# Tuning a helical minibinder against a bacterial Ig-like protein

The target is an Ig-like domain-containing protein from Gammaproteobacteria, and the starting design is a 93-residue helical minibinder.

Target sequence: MNNHATRYGLWVLALSALSQPAQASTWQICRMDVRITEVVKRPYPQLQAQILKITPASATVECPEVGTTLTFTPETTDYQAPLPRRQWPGKGQSVRVDYRYLDGICKGDGNDYACRIKHYPLVDR

Starting design: GVEELKKKLLELAEKMQKASPEEFEKLGDERSKIFFKYLRELAEEYGLTEEQTGYIKQFGAMRLAEFLLNDAADAEALLKNMEAQIEDIGKDN

Predicted starting complex, target first:
């Protein structure tokens, strides 16, 4: 056995205990300035946007790359509901999205699986 | 129908708030089954395709996971928001 992590088992448990609540249960937030490039209808209504600027909430947050395409359903600022379609930004508009995600276990239809819970609230600039 | 499934889900949410750990797991499994039946019946009511229904089930699984992590989650709000999403998808069909 060449795994040094096993020889430091108490060390690993201590680190897991110290960091686990912050990483396992803490929302990761990426503030994104995006430009809407398309309004997609199928298979279900979504916006496509080019990412113009990203500001991670902290240095350890992993965010998408600037210049890539984001596809999302916009939400109210409190991310509790989809944004009504009449309030959606149109092609060519720039908006701010506070993309937030949390890794967890989804309870699917007959199975549990690791998943990333994601929200795309539009926020005022 | 849909209204009876909704009523069962609200009753289950109340029971789960008072449940022991053993009861919580059993009630959670029952809730999951009823929740996805509710989503399927709503998807049928609003005329979603199979692809759209699959997508709604994915959203539903994420929303249910978030609901379980958030002790203050409102079961009635969860169901209302899922129906609003399903209705919105069906609008363009």
């Amino acid at each position: 056995m060449n795994n040094h992590a096993t020889r430091y088992g108490l060390w690993v448990l201590a680190l897991s205990a110290l960091s686990q609540p912050a990483q396992a249960s803490t929302w990761q937030i990426c503030r994104m300035d995006v430009r809407i490039t398309e309004v997609v209808k199928r298979p279900y209504p979504q916006l496509q946007a080019q990412i113009l600027k990203i500001t991670p909430a902290s240095a350890t947050v992993e965010c998408p790359e600037v210049g890539t395409t984001l596809t999302f359903t916009p939400e109210t600022t409190d991310y509790q509901a989809p944004l009504p379609r009449r309030q959606w930004p149109g092609k060519g508009q720039s908006v701010r999205v506070d993309y937030r995600y949390l890794d967890g276990i989804c309870k699917g239809d007959g199975n549990d699986y690791a998943c990333r819970i994601k929200h795309y609230p539009l926020v005022d600039r | 129908g849909v209204e009876e499934l909704k009523k069962k889900l609200l009753e289950l949410a109340e029971k789960m708030q008072k449940a022991s750990p053993e009861e919580f797991e059993k009630l959670g499994d029952e809730r999951s089954k009823i929740f996805f039946k509710y989503l399927r019946e709503l998807a049928e009511e609003y005329g979603l395709t199979e692809e759209q229904t699959g997508y709604i089930k994915q959203f539903g699984a994420m929303r249910l996971a978030e609901f379980l992590l958030n002790d203050a989650a409102d079961a009635e709000a969860l169901l209302k928001n899922m129906e609003a999403q399903i209705e919105d998808i069906g609008k363009d069909n």

Binder helix 3 makes most of the contacts, reaching target Pro43 and Tyr44, the Cys106 to Asp109 stretch, and Ile117 and His119. Helix 2 also meets Lys107 to Asp109, while helix 4 touches the target's Gln80, Pro82 and Arg85. All structures and binding effects here come from computer modelling, not experiment.

Every mutation is in the binder, and each round is compared with the current lead, initially the starting design.

## Round 1

The mutations are glutamate 51 to glutamine, glutamate 66 to lysine and aspartate 88 to glutamate. Glu51 rests on target Pro43, Glu66 sits against Trp27 and Ile117 and hydrogen-bonds to His119, and Asp88 forms a salt bridge with Arg85.

The variant is a far poorer predicted binder, with no reliable placement on the target. Reversing the charge beside His119 is a plausible cause, though the three effects can't be separated.

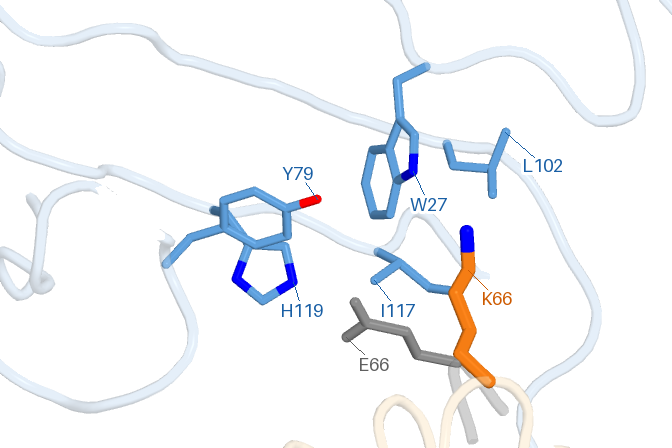
Glutamate 66 to lysine near target Trp27, Ile117 and His119, overlaid on the earlier pose, with the old side chain gray, the new one orange and target residues blue. Each close-up shows one of several predicted models, with close polar atoms joined by dashes; the discussion ignores those that don't recur across predictions.

## Round 2

This round changes tyrosine 55 to histidine and alanine 65 to tryptophan. Tyr55 lies against target Tyr44, while Ala65 just grazes Ile105, Cys106 and Ile117.

A large predicted loss follows, and the binding mode becomes uncertain. Tryptophan may not fit where alanine already reaches the target, and histidine offers Tyr44 a smaller, more polar ring.

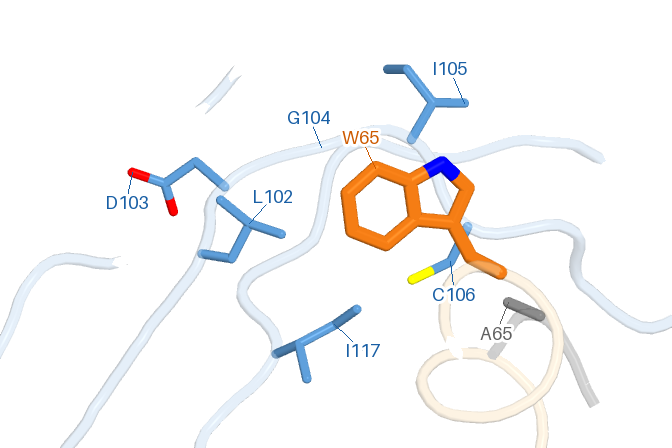
Alanine 65 to tryptophan, with target Ile105, Cys106 and Ile117.

## Round 3

Here we have lysine 57 to arginine, leucine 68 to valine and aspartate 92 to asparagine. Lys57 and Asp92 form salt bridges with target Asp109 and Arg85, respectively, and Leu68 leans on Lys107.

Predicted binding is about the same, so the lead stays. Arg57 only brushes Asp109, Val68 loses contact, and binder Arg63 drops its hydrogen bond to His119. Asn92 hydrogen-bonds to Arg85 and touches Pro45, suggesting that a neutral polar group can serve there.

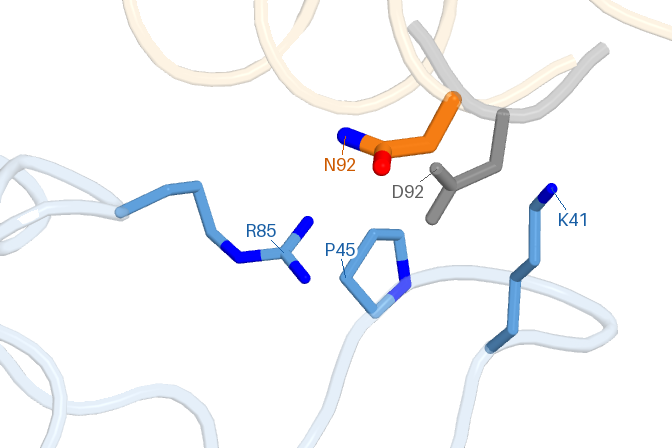
Aspartate 92 to asparagine near target Lys41, Pro45 and Arg85, with the old binder overlaid on the new pose.

## Round 4

Next come methionine 62 to glutamate, leucine 64 to alanine and glutamine 85 to glutamate. The original residues rest on target Cys106, Lys107 and Pro82, in that order.

There is no real predicted change, and nothing is kept. Glu62 meets Ile117 and forms a salt bridge with Lys118, but binder Ala64 and Leu68 are both off Lys107, and Glu85 hardly reaches Pro82. Gains and losses may cancel.

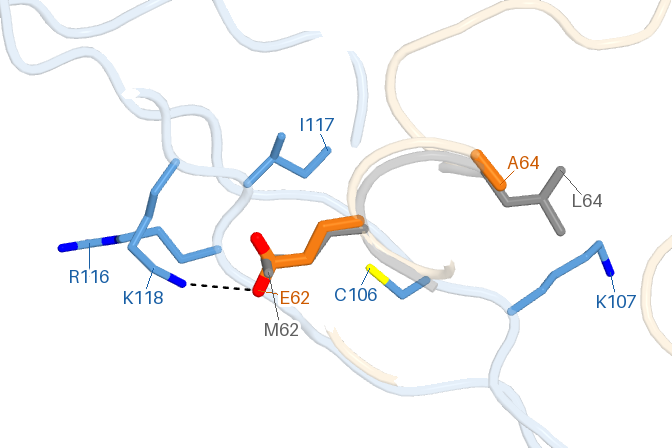
Methionine 62 to glutamate and leucine 64 to alanine, with target Cys106, Lys107, Ile117 and Lys118.

## Round 5

This variant combines alanine 61 to leucine, glutamate 66 to lysine and aspartate 92 to alanine. Ala61 sits against target Cys106, Glu66 bonds to His119, and Asp92 pairs with Arg85.

The predicted loss is large, leaving no trustworthy pose. Lys66 is again suspect, but crowding at 61 or removing the polar group at 92 could also be responsible.

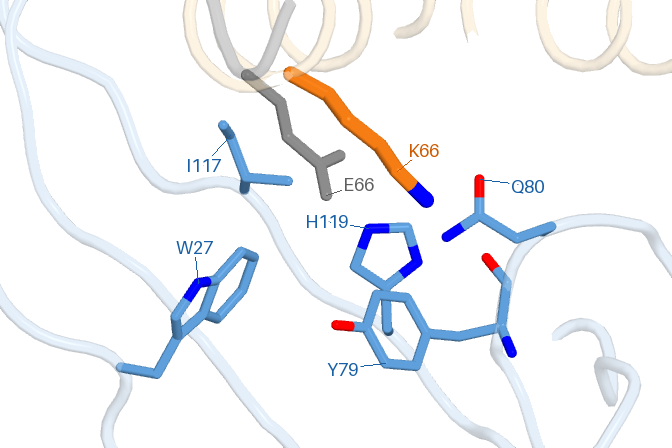
Glutamate 66 to lysine, with target Trp27, Ile117 and His119.

## Round 6

The mutations are glycine 28 to glutamine, serine 32 to tyrosine and arginine 63 to asparagine. Gly28 has no consistent partner, Ser32 skims target Gly108, and Arg63 forms a salt bridge with Glu75 and a hydrogen bond with His119.

This is a much poorer predicted binder, and it doesn't dock convincingly. Asparagine may be too short to replace Arg63, or tyrosine may crowd the Gly108 loop.

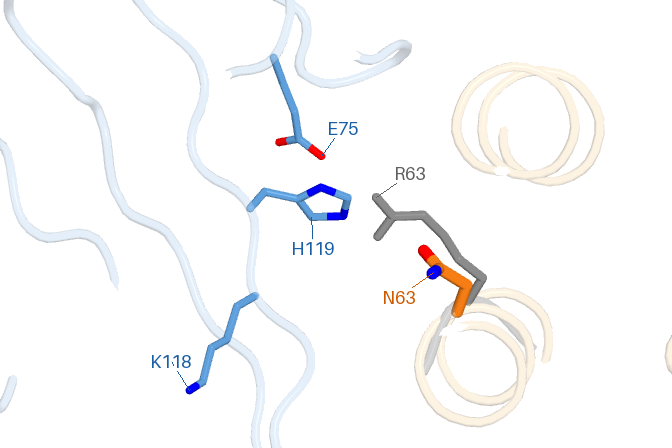
Arginine 63 to asparagine, with target Glu75, Lys118 and His119.

## Round 7

Now we take glutamate 51 to aspartate, alanine 61 to methionine and aspartate 88 to glutamate. Their existing target partners are Pro43, Cys106 and Arg85, respectively.

The outcome is a large predicted loss with no dependable pose. Both acid swaps preserve charge, so the extra bulk at 61 is the natural suspect. However, Glu88 and a change at 51 also featured in round 1.

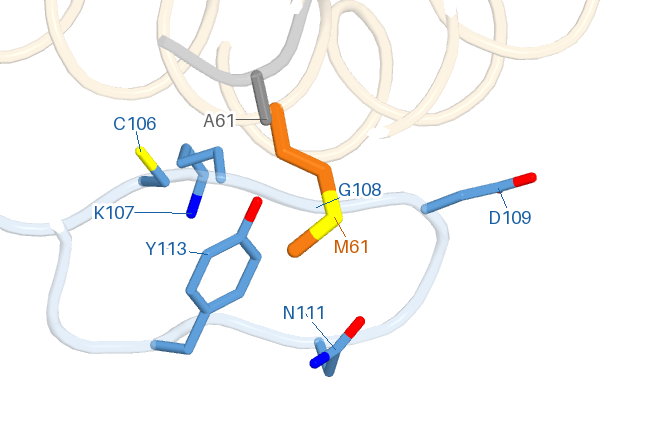
Alanine 61 to methionine near target Cys106 and Tyr113, overlaid on the earlier pose.

## Round 8

This round pairs tyrosine 55 to phenylalanine with alanine 61 to glutamate. Tyr55 contacts target Tyr44, and Ala61 contacts Cys106.

Again the design is a far poorer predicted binder, and its placement is unresolved. Phenylalanine keeps the ring, which points toward limited room at 61, although the missing hydroxyl could matter too.

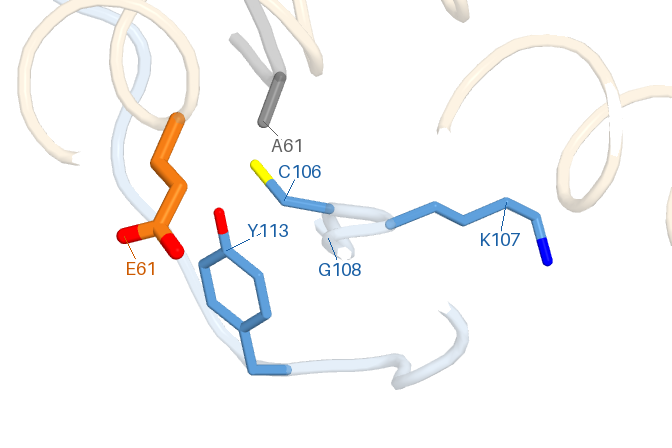
Alanine 61 to glutamate, with target Cys106, Lys107, Gly108 and Tyr113.

## Round 9

The changes are phenylalanine 36 to asparagine, lysine 57 to leucine and lysine 91 to tyrosine. Phe36 covers target Lys107 to Asp109, Lys57 pairs with Asp109, and Lys91 grazes Arg85.

Predicted binding holds roughly level, and the lead is unchanged. Asn36 hydrogen-bonds to Asp109, while Leu57 and Tyr91 make no lasting contact. Binder Glu25 gains a salt bridge to Lys107, but it and Asp29 approach the like-charged target Asp112, and binder Met62, Arg63 and Leu68 each lose a contact. This region seems able to trade one interaction for another.

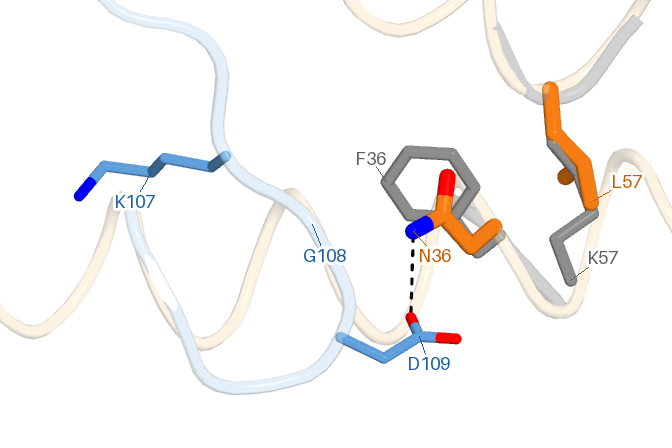
Phenylalanine 36 to asparagine and lysine 57 to leucine, with target Lys107, Gly108 and Asp109.

## Round 10

This round brings alanine 61 to lysine, methionine 62 to glutamate and leucine 64 to phenylalanine. Ala61 and Met62 both touch target Cys106, and Leu64 touches Lys107.

The result is a large predicted loss, and the binder shifts position. Glu62 bonds to Lys118 and Phe64 stays on Lys107, but Lys61 only skims Cys106 and Tyr113. Binder Phe36 lets go of Lys107 and Asp109, and Arg63 of Glu75. Since round 4 accommodated Glu62, the added bulk at 61 or 64 is the likelier problem.

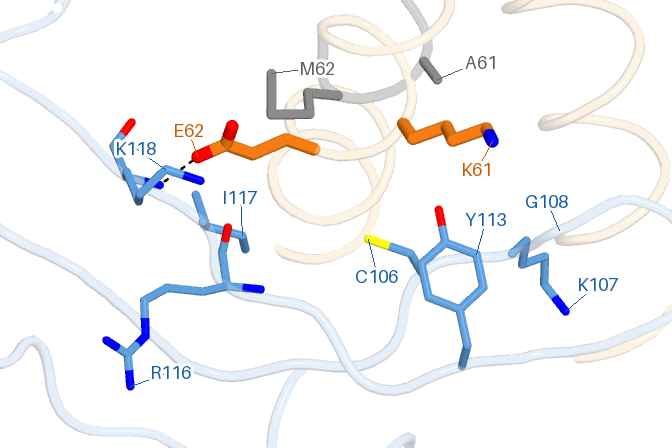
Methionine 62 to glutamate and alanine 61 to lysine, with target Cys106, Tyr113, Ile117 and Lys118.

## Round 11

Here the mutations are phenylalanine 36 to asparagine, alanine 61 to tryptophan and aspartate 88 to glutamate. The old side chains meet target Lys107 to Asp109, Cys106 and Arg85, respectively.

A much poorer predicted binder emerges, without a credible docked structure. Asn36 was tolerated in round 9, which leaves Trp61 and Glu88 as the main suspects.

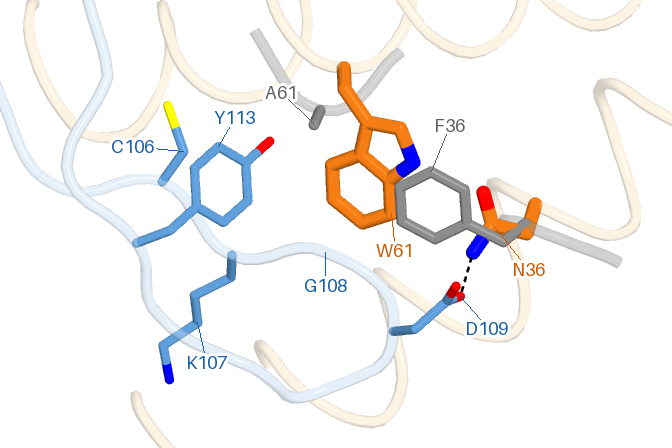
Alanine 61 to tryptophan and phenylalanine 36 to asparagine, with target Cys106 through Asp109.

## Round 12

This variant has glutamine 52 to phenylalanine and glutamine 58 to alanine. Gln52 hydrogen-bonds to the backbone of target Pro43, and Gln58 lightly touches Tyr113.

The pair gives a large predicted loss and no well-defined pose. Phenylalanine cannot donate that hydrogen bond, a plausible explanation, though Ala58 may contribute.

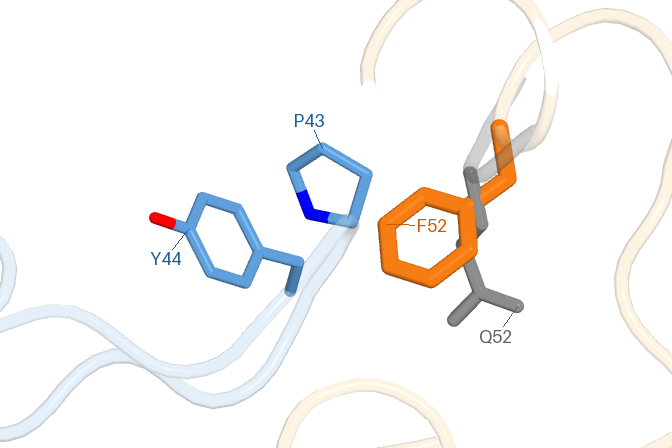
Glutamine 52 to phenylalanine near target Pro43 and Tyr44, overlaid on the earlier pose.

## Round 13

The mutations are methionine 62 to glutamate and leucine 68 to glutamate. Met62 rests on target Cys106, and Leu68 on Lys107.

This is a better predicted binder, and it becomes the current lead with both mutations. Glu62 lies against Ile117 and binds Lys118 through a salt bridge and a backbone hydrogen bond, while Glu68 pairs with Lys107. Binder Ala65 settles onto Ile117, although Arg63 loses its bonds to Glu75 and His119. Matching two target lysines with acids probably helps, but neither mutation is tested alone.

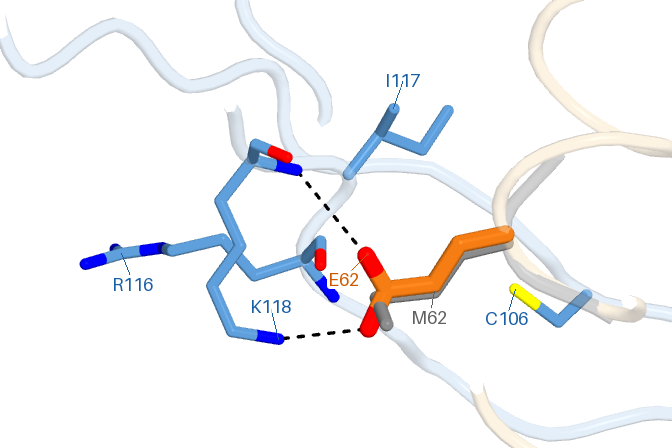
Methionine 62 to glutamate, with target Cys106, Arg116, Ile117 and Lys118.

## Round 14

From the new lead, we take glutamate 62 to proline and glutamate 68 to arginine. These glutamates pair with target Lys118 and Lys107.

The predicted loss is large. Pro62 touches Cys106 and Ile117, Arg68 finds no stable partner, and both salt bridges disappear, though binder Arg63 regains Glu75. Proline may also strain helix 3, and arginine may be repelled by Lys107.

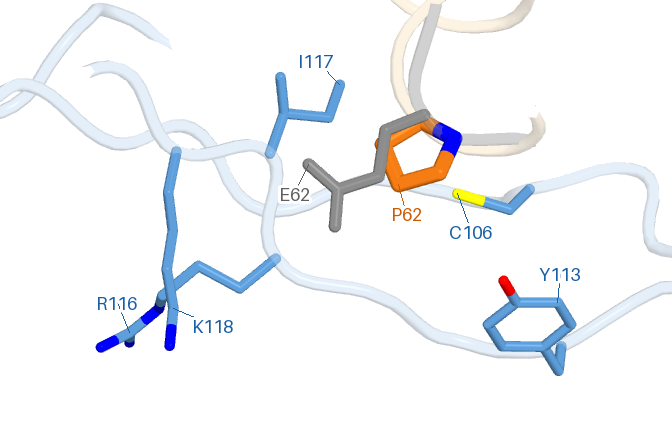
Glutamate 62 to proline, with target Cys106, Ile117 and Lys118.

## Round 15

Next are glutamate 66 to glutamine and aspartate 92 to lysine. Glu66 sits among target Trp27, Ile117 and His119, and Asp92 pairs with Arg85.

The variant is a far poorer predicted binder with no reliable pose. Position 66 may need its negative charge, but Lys92 could equally be repelled by Arg85.

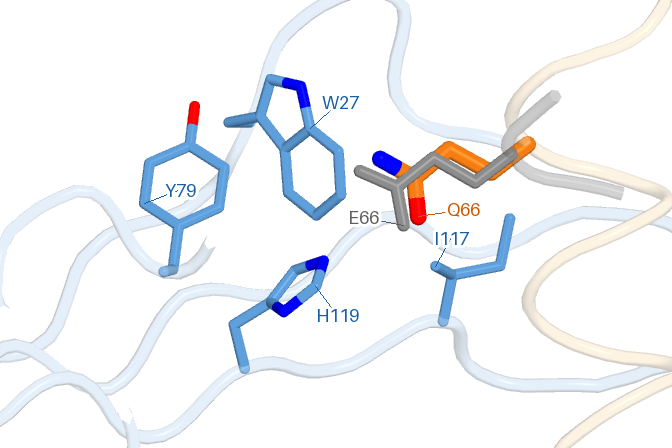
Glutamate 66 to glutamine near target Trp27, Ile117 and His119, overlaid on the earlier pose.

## Round 16

This round introduces arginine 31 to phenylalanine, alanine 84 to glutamate and glutamine 85 to leucine. Arg31 and Ala84 have no consistent target contact, and Gln85 now only grazes target Pro82.

The result is a predicted gain, and all three enter the current lead. None of the new side chains holds a contact with the target. Elsewhere, binder Tyr55 hydrogen-bonds to Thr73, Asn81 meets Pro82, and Asp92 makes a backbone hydrogen bond with Arg42, while Glu66 leaves Ile117. The effect may be indirect, as the contacts don't show how these mutations help.

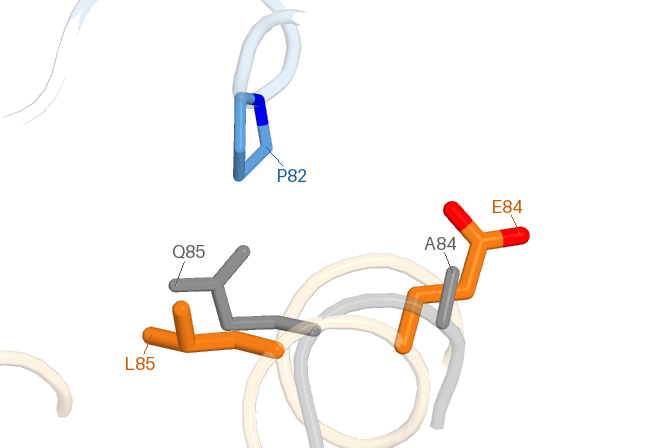
Glutamine 85 to leucine and alanine 84 to glutamate, with target Pro82.

## Round 17

The mutations are phenylalanine 24 to leucine, glutamate 68 to isoleucine and leucine 69 to isoleucine. Phe24 has no regular partner, Glu68 pairs with target Lys107, and Leu69 brushes His4, Leu102 and Ile117.

Predicted binding is essentially unchanged, so the lead stands. Leu24 makes no steady contact, Ile69 stays marginal, and binder Asp29 nears the like-charged target Asp112. Ile68 lies against Lys107, suggesting that nonpolar packing can substitute for the salt bridge.

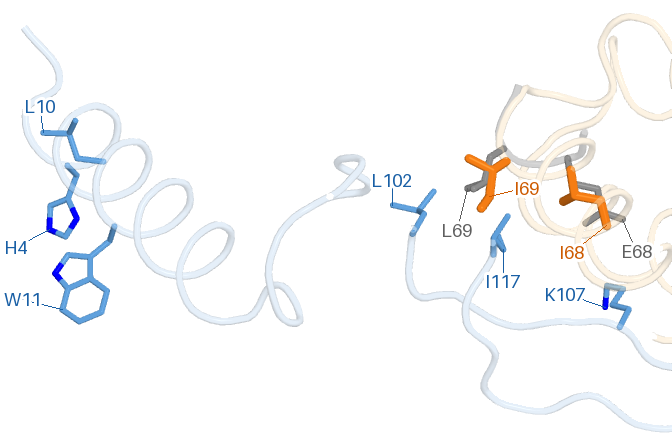
Leucine 69 to isoleucine and glutamate 68 to isoleucine, with target His4, Leu102, Lys107 and Ile117.

## What this target wants

The best design comes from round 16 and carries Phe31, Glu62, Glu68, Glu84 and Leu85. It is a far better predicted binder than the start, with a confidently modelled interface.

Final design: GVEELKKKLLELAEKMQKASPEEFEKLGDEFSKIFFKYLRELAEEYGLTEEQTGYIKQFGAERLAEFELNDAADAEALLKNMEELIEDIGKDN

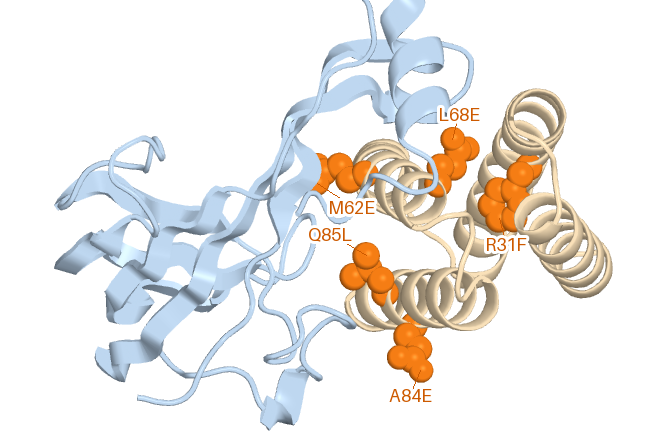
The final complex, with the target pale blue, the binder pale orange and the side chains that differ from the start as orange spheres.

Mutations always came in groups, so each preference is an inference. The predictions favor an interface built on helix 3, with acids facing the target's lysines: Glu62 at Lys118 and Glu68 at Lys107, where isoleucine also appears acceptable. They favor small alanines at 61 and 65, against target Cys106 and Ile117. All five larger replacements at 61 came with large predicted losses.

The predictions also favor keeping Glu66 and Arg63 by target His119, Gln52 on the Pro43 backbone, and Tyr55 against Tyr44 and Thr73. Facing target Arg85, they favor aspartate at 88 and aspartate or asparagine at 92. Binder positions 36 and 57, near target Asp109, look more forgiving.

The changes to avoid, going by these models, are added bulk at 61 or 65, proline at 62, and positive charge at 66, 68 or 92.